# Mutating a nanobody against a Mor transcription activator domain protein

Our target was a Mor transcription activator domain protein from Nitrosomonas.

Target sequence: MTHEIDQSLLPGILLEISELIGIKATLKLVAKYGGVRLYVPKTLRPDHDLVEIIGRESAEYMTDRFGGEVLEIPKATLANTALRNISIRQEYSFLSQRQLALKYQTTERHIRRILSGCDQNDNQMDLF

Starting nanobody, numbered sequentially: EVQLVESGGGLVQAGGSLRLSCVASGIISNSNLLAWYRQPPGNERDWVATIFYGYEVYADSVKGRFTVSRDNAKNTLYLQMNSLEPEDTATYYCWDATRDIWGQGTLVTVSS

Computed backbone of the complex, before any changes:
Amino acid sequence: MTHEIDQSLLPGILLEISELIGIKATLKLVAKYGGVRLYVPKTLRPDHDLVEIIGRESAEYMTDRFGGEVLEIPKATLANTALRNISIRQEYSFLSQRQLALKYQTTERHIRRILSGCDQNDNQMDLF
Amino acid sequence: EVQLVESGGGLVQAGGSLRLSCVASGIISNSNLLAWYRQPPGNERDWVATIFYGYEVYADSVKGRFTVSRDNAKNTLYLQMNSLEPEDTATYYCWDATRDIWGQGTLVTVSS
Repeated sequence: MTHEIDQSLLPGILLEISELIGIKATLKLVAKYGGVRLYVPKTLRPDHDLVEIIGRESAEYMTDRFGGEVLEIPKATLANTALRNISIRQEYSFLSQRQLALKYQTTERHIRRILSGCDQNDNQMDLF
Repeated sequence: EVQLVESGGGLVQAGGSLRLSCVASGIISNSNLLAWYRQPPGNERDWVATIFYGYEVYADSVKGRFTVSRDNAKNTLYLQMNSLEPEDTATYYCWDATRDIWGQGTLVTVSS
């Protein structure tokens, strides 16, 4: 078995957060809480820091999904490639794989790996 | 070793504008996650703005007044600050999160 997961691909928490609140709000969370543990309250007060940072709607999505949990938000230094791959996935809605490869200075094959959901094991083993 | 050097700080009256620059001694590109932070006197360092590829995000306190941008050819990050308020008084730091390096800061003082 020779799957090679790009270890610069997501910390799973950032992918999950970004699917919930989008890349821009995820960038705000990393900017404010990168490298620290974030307690997500079960009940969201309007004056909670999370509301100020990502907005009420996004904060409510976070509390609905993660209420009562402590999240380890990766530092931006460790999350850089994950954030790039998240932005690629978001932009696939309006850019072709070729356009993404040119914009992000990589190959179409690498773009396809990022987009395929093969963040799971993409085993390319010969089927012979 | 890459260094970041901020400049453009100074004394300005409320309602005025300043443009901060942060020059890197090494190459920066769209893949670099770059940010501005500020530390008001006697307070903790607080996030201002981030630029990463085509995304620009801002703290609510500065949204609509501040604009982050970069010129990769000059290895420079900018912060255009308009409609300055006394609450914007702080030392402003640039950060290359990709390299985890900080500049030494530039002081902005906004007088009432």

Every structure and binding effect here was computed, not measured.

## V57->L

We begin in the nanobody's CDR2, where V57 rested against target K24 and K28. The predicted effect of V57->L on affinity was severely detrimental. No reliable pose emerged, perhaps because leucine's longer reach did not fit, and the starting design remained the parent.

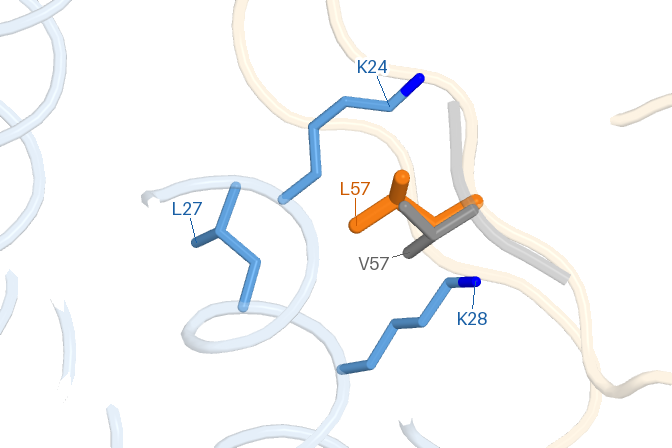
V57->L near target K24, L27 and K28, with the old side chain gray, the new one orange and target residues blue. Each close-up shows one of several predicted models, with close polar atoms joined by dashes; the text goes by what most predictions agree on, which may be fewer bonds.

## G54->S/Y55->F

Binder G54 had no steady partner, while Y55 lay against target I23, K24, L27 and S87 and hydrogen-bonded to E91. With G54->S/Y55->F made, recognition of the target was expected to improve, and this design became the parent.

S54 now hydrogen-bonded to target E91 and K103. F55 kept the tyrosine's packing and leaned on E91, though binder W95 lost target A76. Serine's hydroxyl plausibly took over the polar role of tyrosine's, but neither mutation can be credited alone.

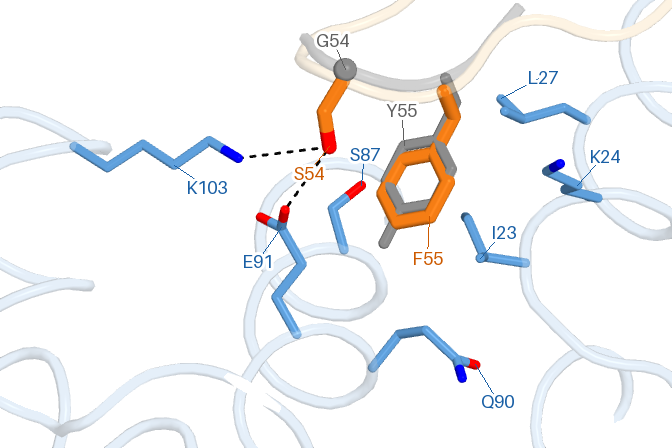
G54->S/Y55->F among target I23, K24, L27, S87, E91 and K103.

## Y53->R

Next door, binder Y53 sat against target R84 and Y104. In the predictions, Y53->R appeared to compromise binding badly. There was no convincing complex, possibly because the new positive charge faced R84.

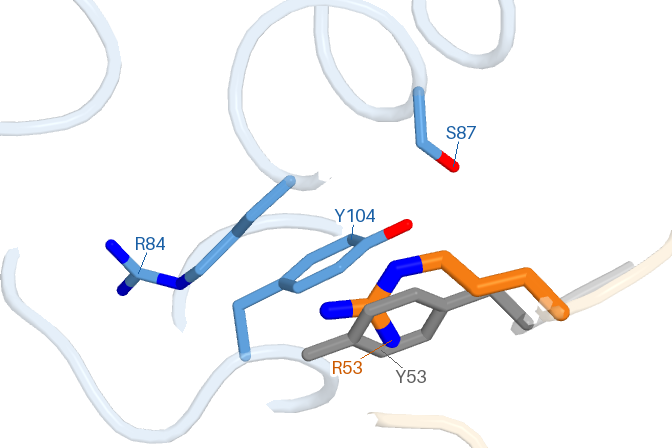
Y53->R beside target R84, S87 and Y104.

## Y53->M/Y58->W

This design replaced the same tyrosine along with binder Y58, which only grazed target K28. Judged against the parent, Y53->M/Y58->W conferred essentially no change in predicted binding, and it was not kept.

M53 touched target R84, S87 and Y104, while W58 still grazed K28. Binder A97 gained packing on target A76, but S54 lost its bond to K103 and F55 its contact with E91. Methionine's flexible, nonpolar chain may have stood in for the ring.

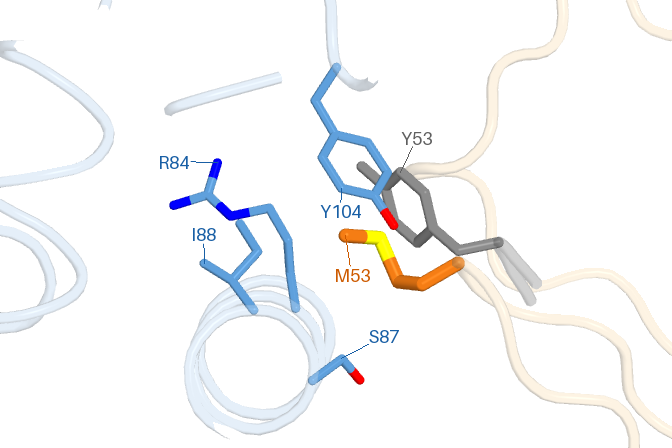
Y53->M beside target R84, S87, I88 and Y104.

## Y53->P/D100->N

Here binder Y53, the partner of target R84 and Y104, changed together with CDR3's D100, which brushed target T77. The computed effect of Y53->P/D100->N on affinity was strongly detrimental. No dependable pose resulted. Proline may have distorted CDR2, although the two effects could not be separated.

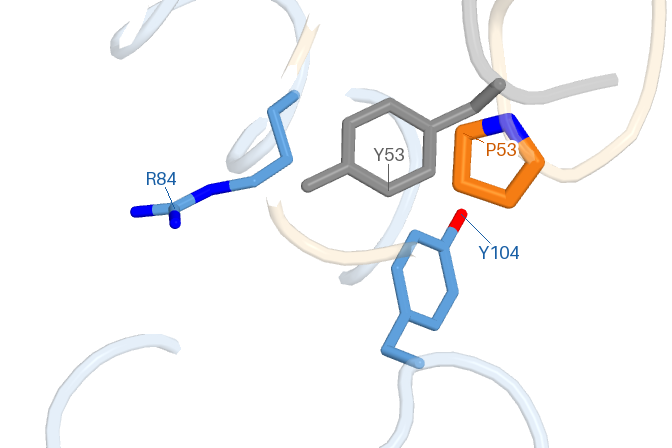
Y53->P with target R84 and Y104.

## L33->V

Over in CDR1, L33 contacted target A76. Once L33->V was made, recognition was predicted to deteriorate sharply. The nanobody could not be placed with confidence, and the shorter valine may have left a gap beneath the binding loops.

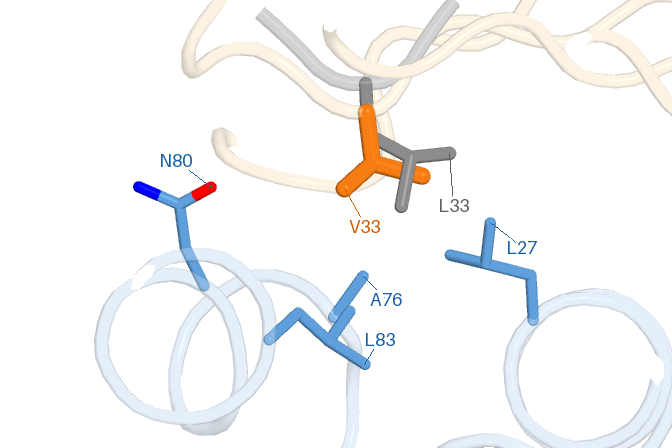
L33->V near target L27, A76, N80 and L83.

## V57->I/R99->G

In this parent, binder V57 touched target K24, L27 and K28, whereas CDR3's R99 had no consistent contact. As modelled, V57->I/R99->G appeared to compromise binding greatly. Yet I57 had the same partners and G99 still had none, so the contacts did not explain the result.

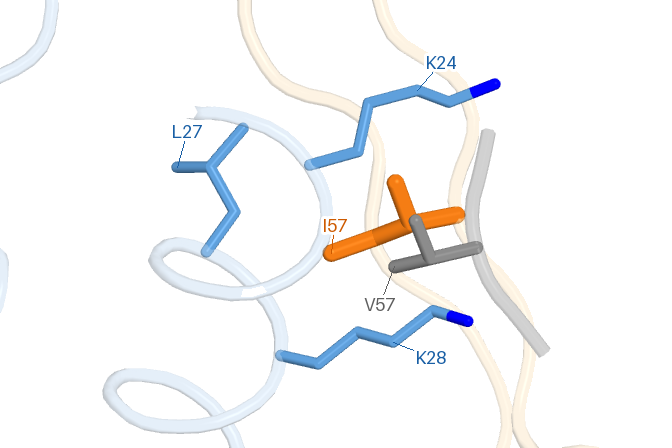
V57->I against target K24, L27 and K28.

## F52->S

The CDR2 ring of F52 nestled among target L27, N80, L83 and R84. Relative to the parent, F52->S conferred much weaker predicted binding. No credible pose remained, probably because a small polar side chain could not cover that broad patch.

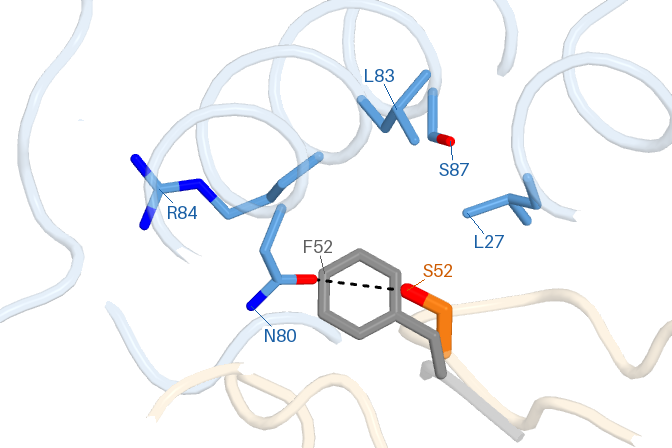
F52->S among target L27, N80, L83 and R84.

## V57->I

Now binder V57, lying on target K24, L27 and K28, changed by itself. The expected effect of V57->I on affinity was heavily detrimental. I57 kept those neighbours, but binder S54 lost its bond to target K103, and F55 its packing on E91. One extra carbon may have been enough to nudge CDR2 out of position.

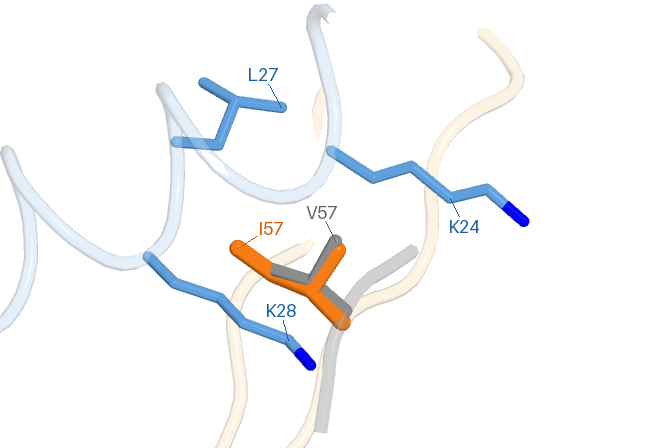
V57->I beside target K24, L27 and K28.

## F55->Q

Binder F55 bridged target I23, K24 and L27 on one helix and S87 and E91 on another. With F55->Q in place, recognition was expected to deteriorate. Q55 held the first group but lost S87 and E91, suggesting that a broad ring spanned the helices better than a slim, polar chain.

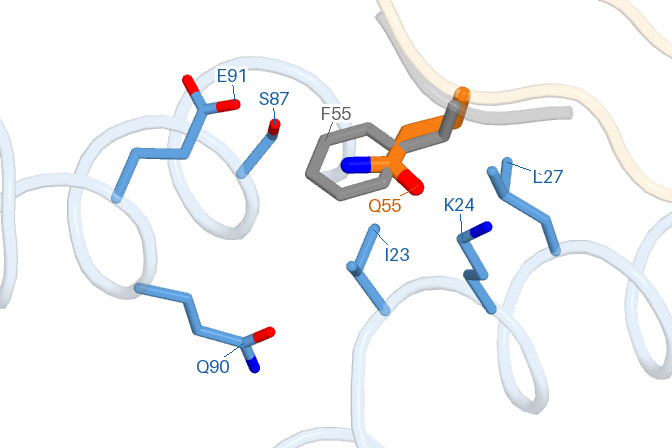
F55->Q among target I23, K24, L27, S87 and E91.

## S31->I/V57->Y

In CDR1, S31 made a backbone hydrogen bond to target N80, while binder V57 met target K24, L27 and K28. By the calculations, S31->I/V57->Y appeared to impair binding severely. No trustworthy pose was found. Tyrosine's bulk would fit the earlier trouble at position 57, though I31 may have contributed.

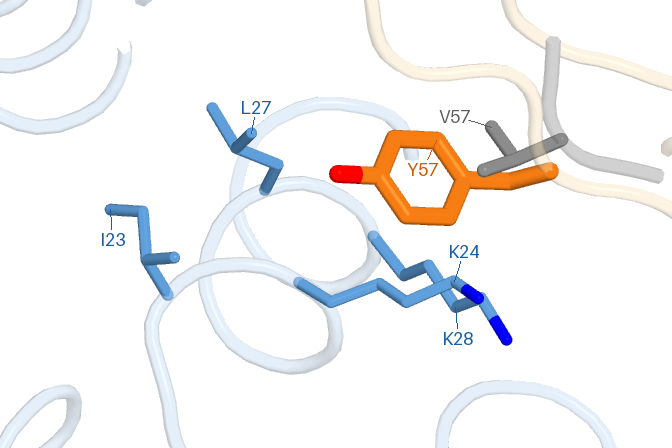
V57->Y near target I23, K24, L27 and K28.

## F52->E

We return to binder F52 and its target neighbours L27, N80, L83 and R84. Compared with the parent, F52->E conferred greatly diminished binding in the prediction. The complex was left uncertain. Although R84 offered an opposite charge, burying a carboxylate beside the leucines was probably too costly.

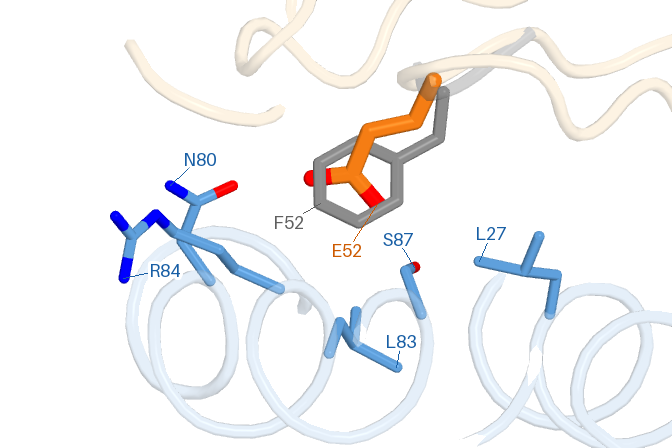
F52->E, overlaid on the parent's pose, among target L27, N80, L83 and R84.

## F52->L/E56->L

The same ring changed again, this time with binder E56, which skimmed target K24. The modelled effect of F52->L/E56->L on affinity was highly detrimental. No pose was convincing. Hydrophobicity alone may not replace phenylalanine's size and flatness, but L56 could share the blame.

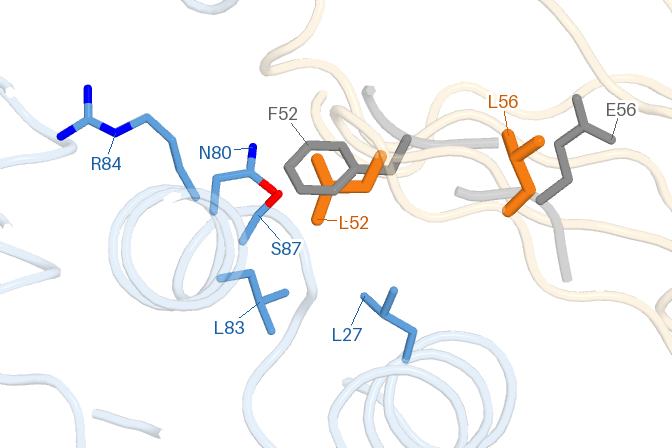
F52->L/E56->L with target L27, N80, L83 and R84.

## A97->L

In CDR3, A97 made only glancing contact with target A76 and T77. Once A97->L was made, recognition was predicted to improve, and this design became the parent.

L97 packed against target A31, and binder D100 gained a salt bridge with target K75. The longer nonpolar chain likely filled spare room and may have settled CDR3 where those charges could pair.

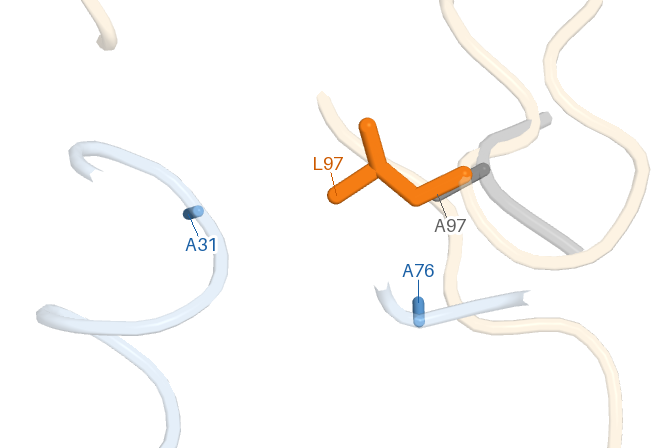
A97->L near target A31 and A76.

## L97->R

That new binder leucine, resting on target A31, then became arginine. In the modelling, L97->R appeared to compromise binding drastically. No reliable placement emerged, plausibly because a long, charged chain suited this nonpolar spot poorly, especially with target K75 nearby.

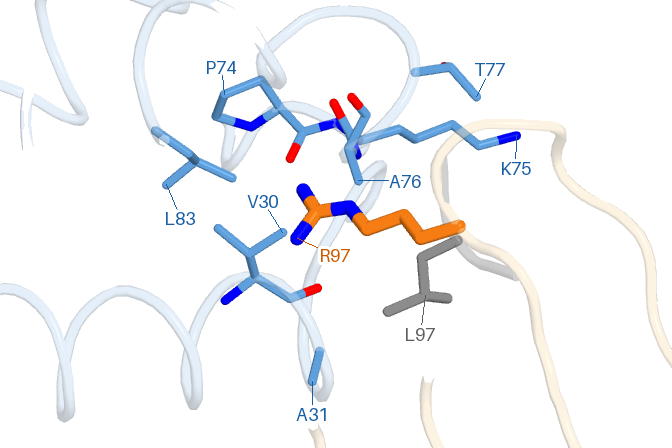
L97->R, overlaid on the parent's pose, near target V30, A31, K75 and A76.

## S54->A/R99->Y

Binder S54 hydrogen-bonded to target E91 and K103, while binder R99 just reached target T77. Set against the parent, S54->A/R99->Y conferred far poorer predicted binding. There was no dependable pose. Losing the serine hydroxyl was a likely cause, although the added tyrosine could not be ruled out.

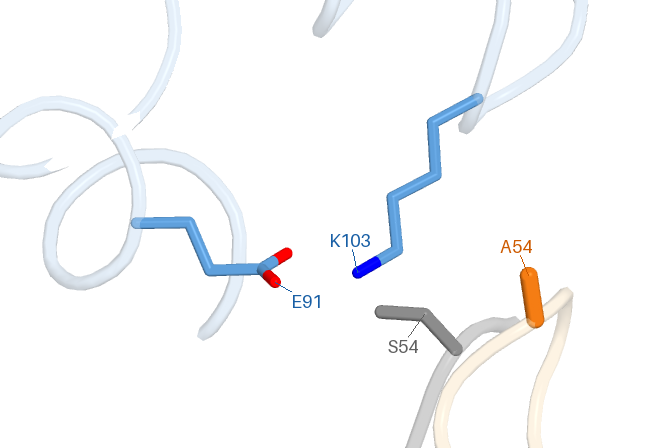
S54->A beside target E91 and K103.

## L33->W

In this parent, binder L33 lightly touched target L27, A76, N80 and L83. The predicted effect of L33->W on affinity was severely detrimental. No credible complex emerged. Tryptophan probably crowded a space that valine had underfilled.

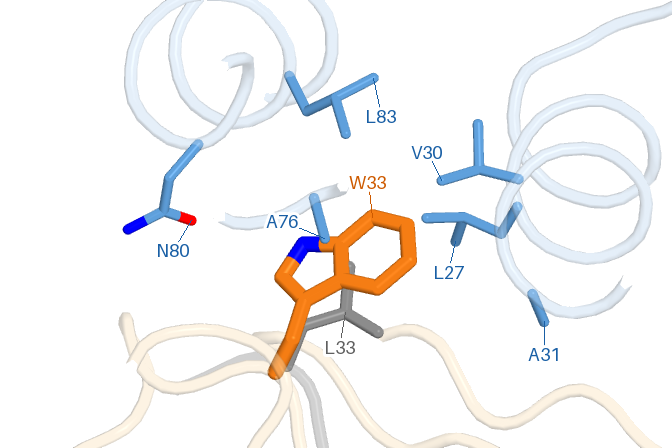
L33->W among target L27, A31, A76, N80 and L83.

## G54->S/Y55->F/A97->L

The best design carried forward only G54->S/Y55->F/A97->L, and it was predicted to bind far better than the start, with a confidently modelled interface.

Final sequence: EVQLVESGGGLVQAGGSLRLSCVASGIISNSNLLAWYRQPPGNERDWVATIFYSFEVYADSVKGRFTVSRDNAKNTLYLQMNSLEPEDTATYYCWDLTRDIWGQGTLVTVSS

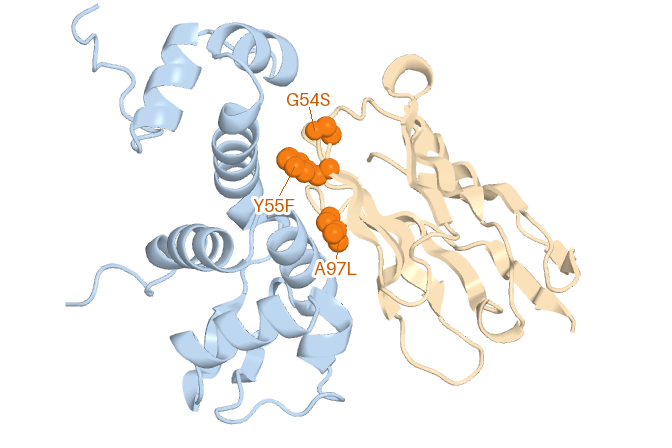
The whole final complex, with the target pale blue, the nanobody pale orange and the mutated side chains as orange spheres.

So what did this target want? The predictions favored a closely fitted CDR2 across its helices: phenylalanine at 52 against target L27, L83 and R84, an aromatic ring at 55 reaching from target I23 to E91, and a compact valine at 57 against target K24 and K28. Position 53 suited tyrosine, with methionine apparently tolerated, and 54 suited a serine bonding to target E91 and K103.

Beyond CDR2, they favored leucine at 33 and another at 97, the latter against target A31. Around these, binder S31 and T98 hydrogen-bonded to target N80, and D100 paired with target K75. The framework contributed too, though it was never varied: Y37 bonded to the backbone of target A31, W47 lay on target K28 and A31, and D46 paired with target K32.

The predictions argued against enlarging binder V57, resizing L33, giving up the rings at 52 or 55, and putting glutamate at 52 or arginine at 53 or 97. Proline at 53 and alanine at 54 also looked unfavorable, though each appeared only alongside another mutation.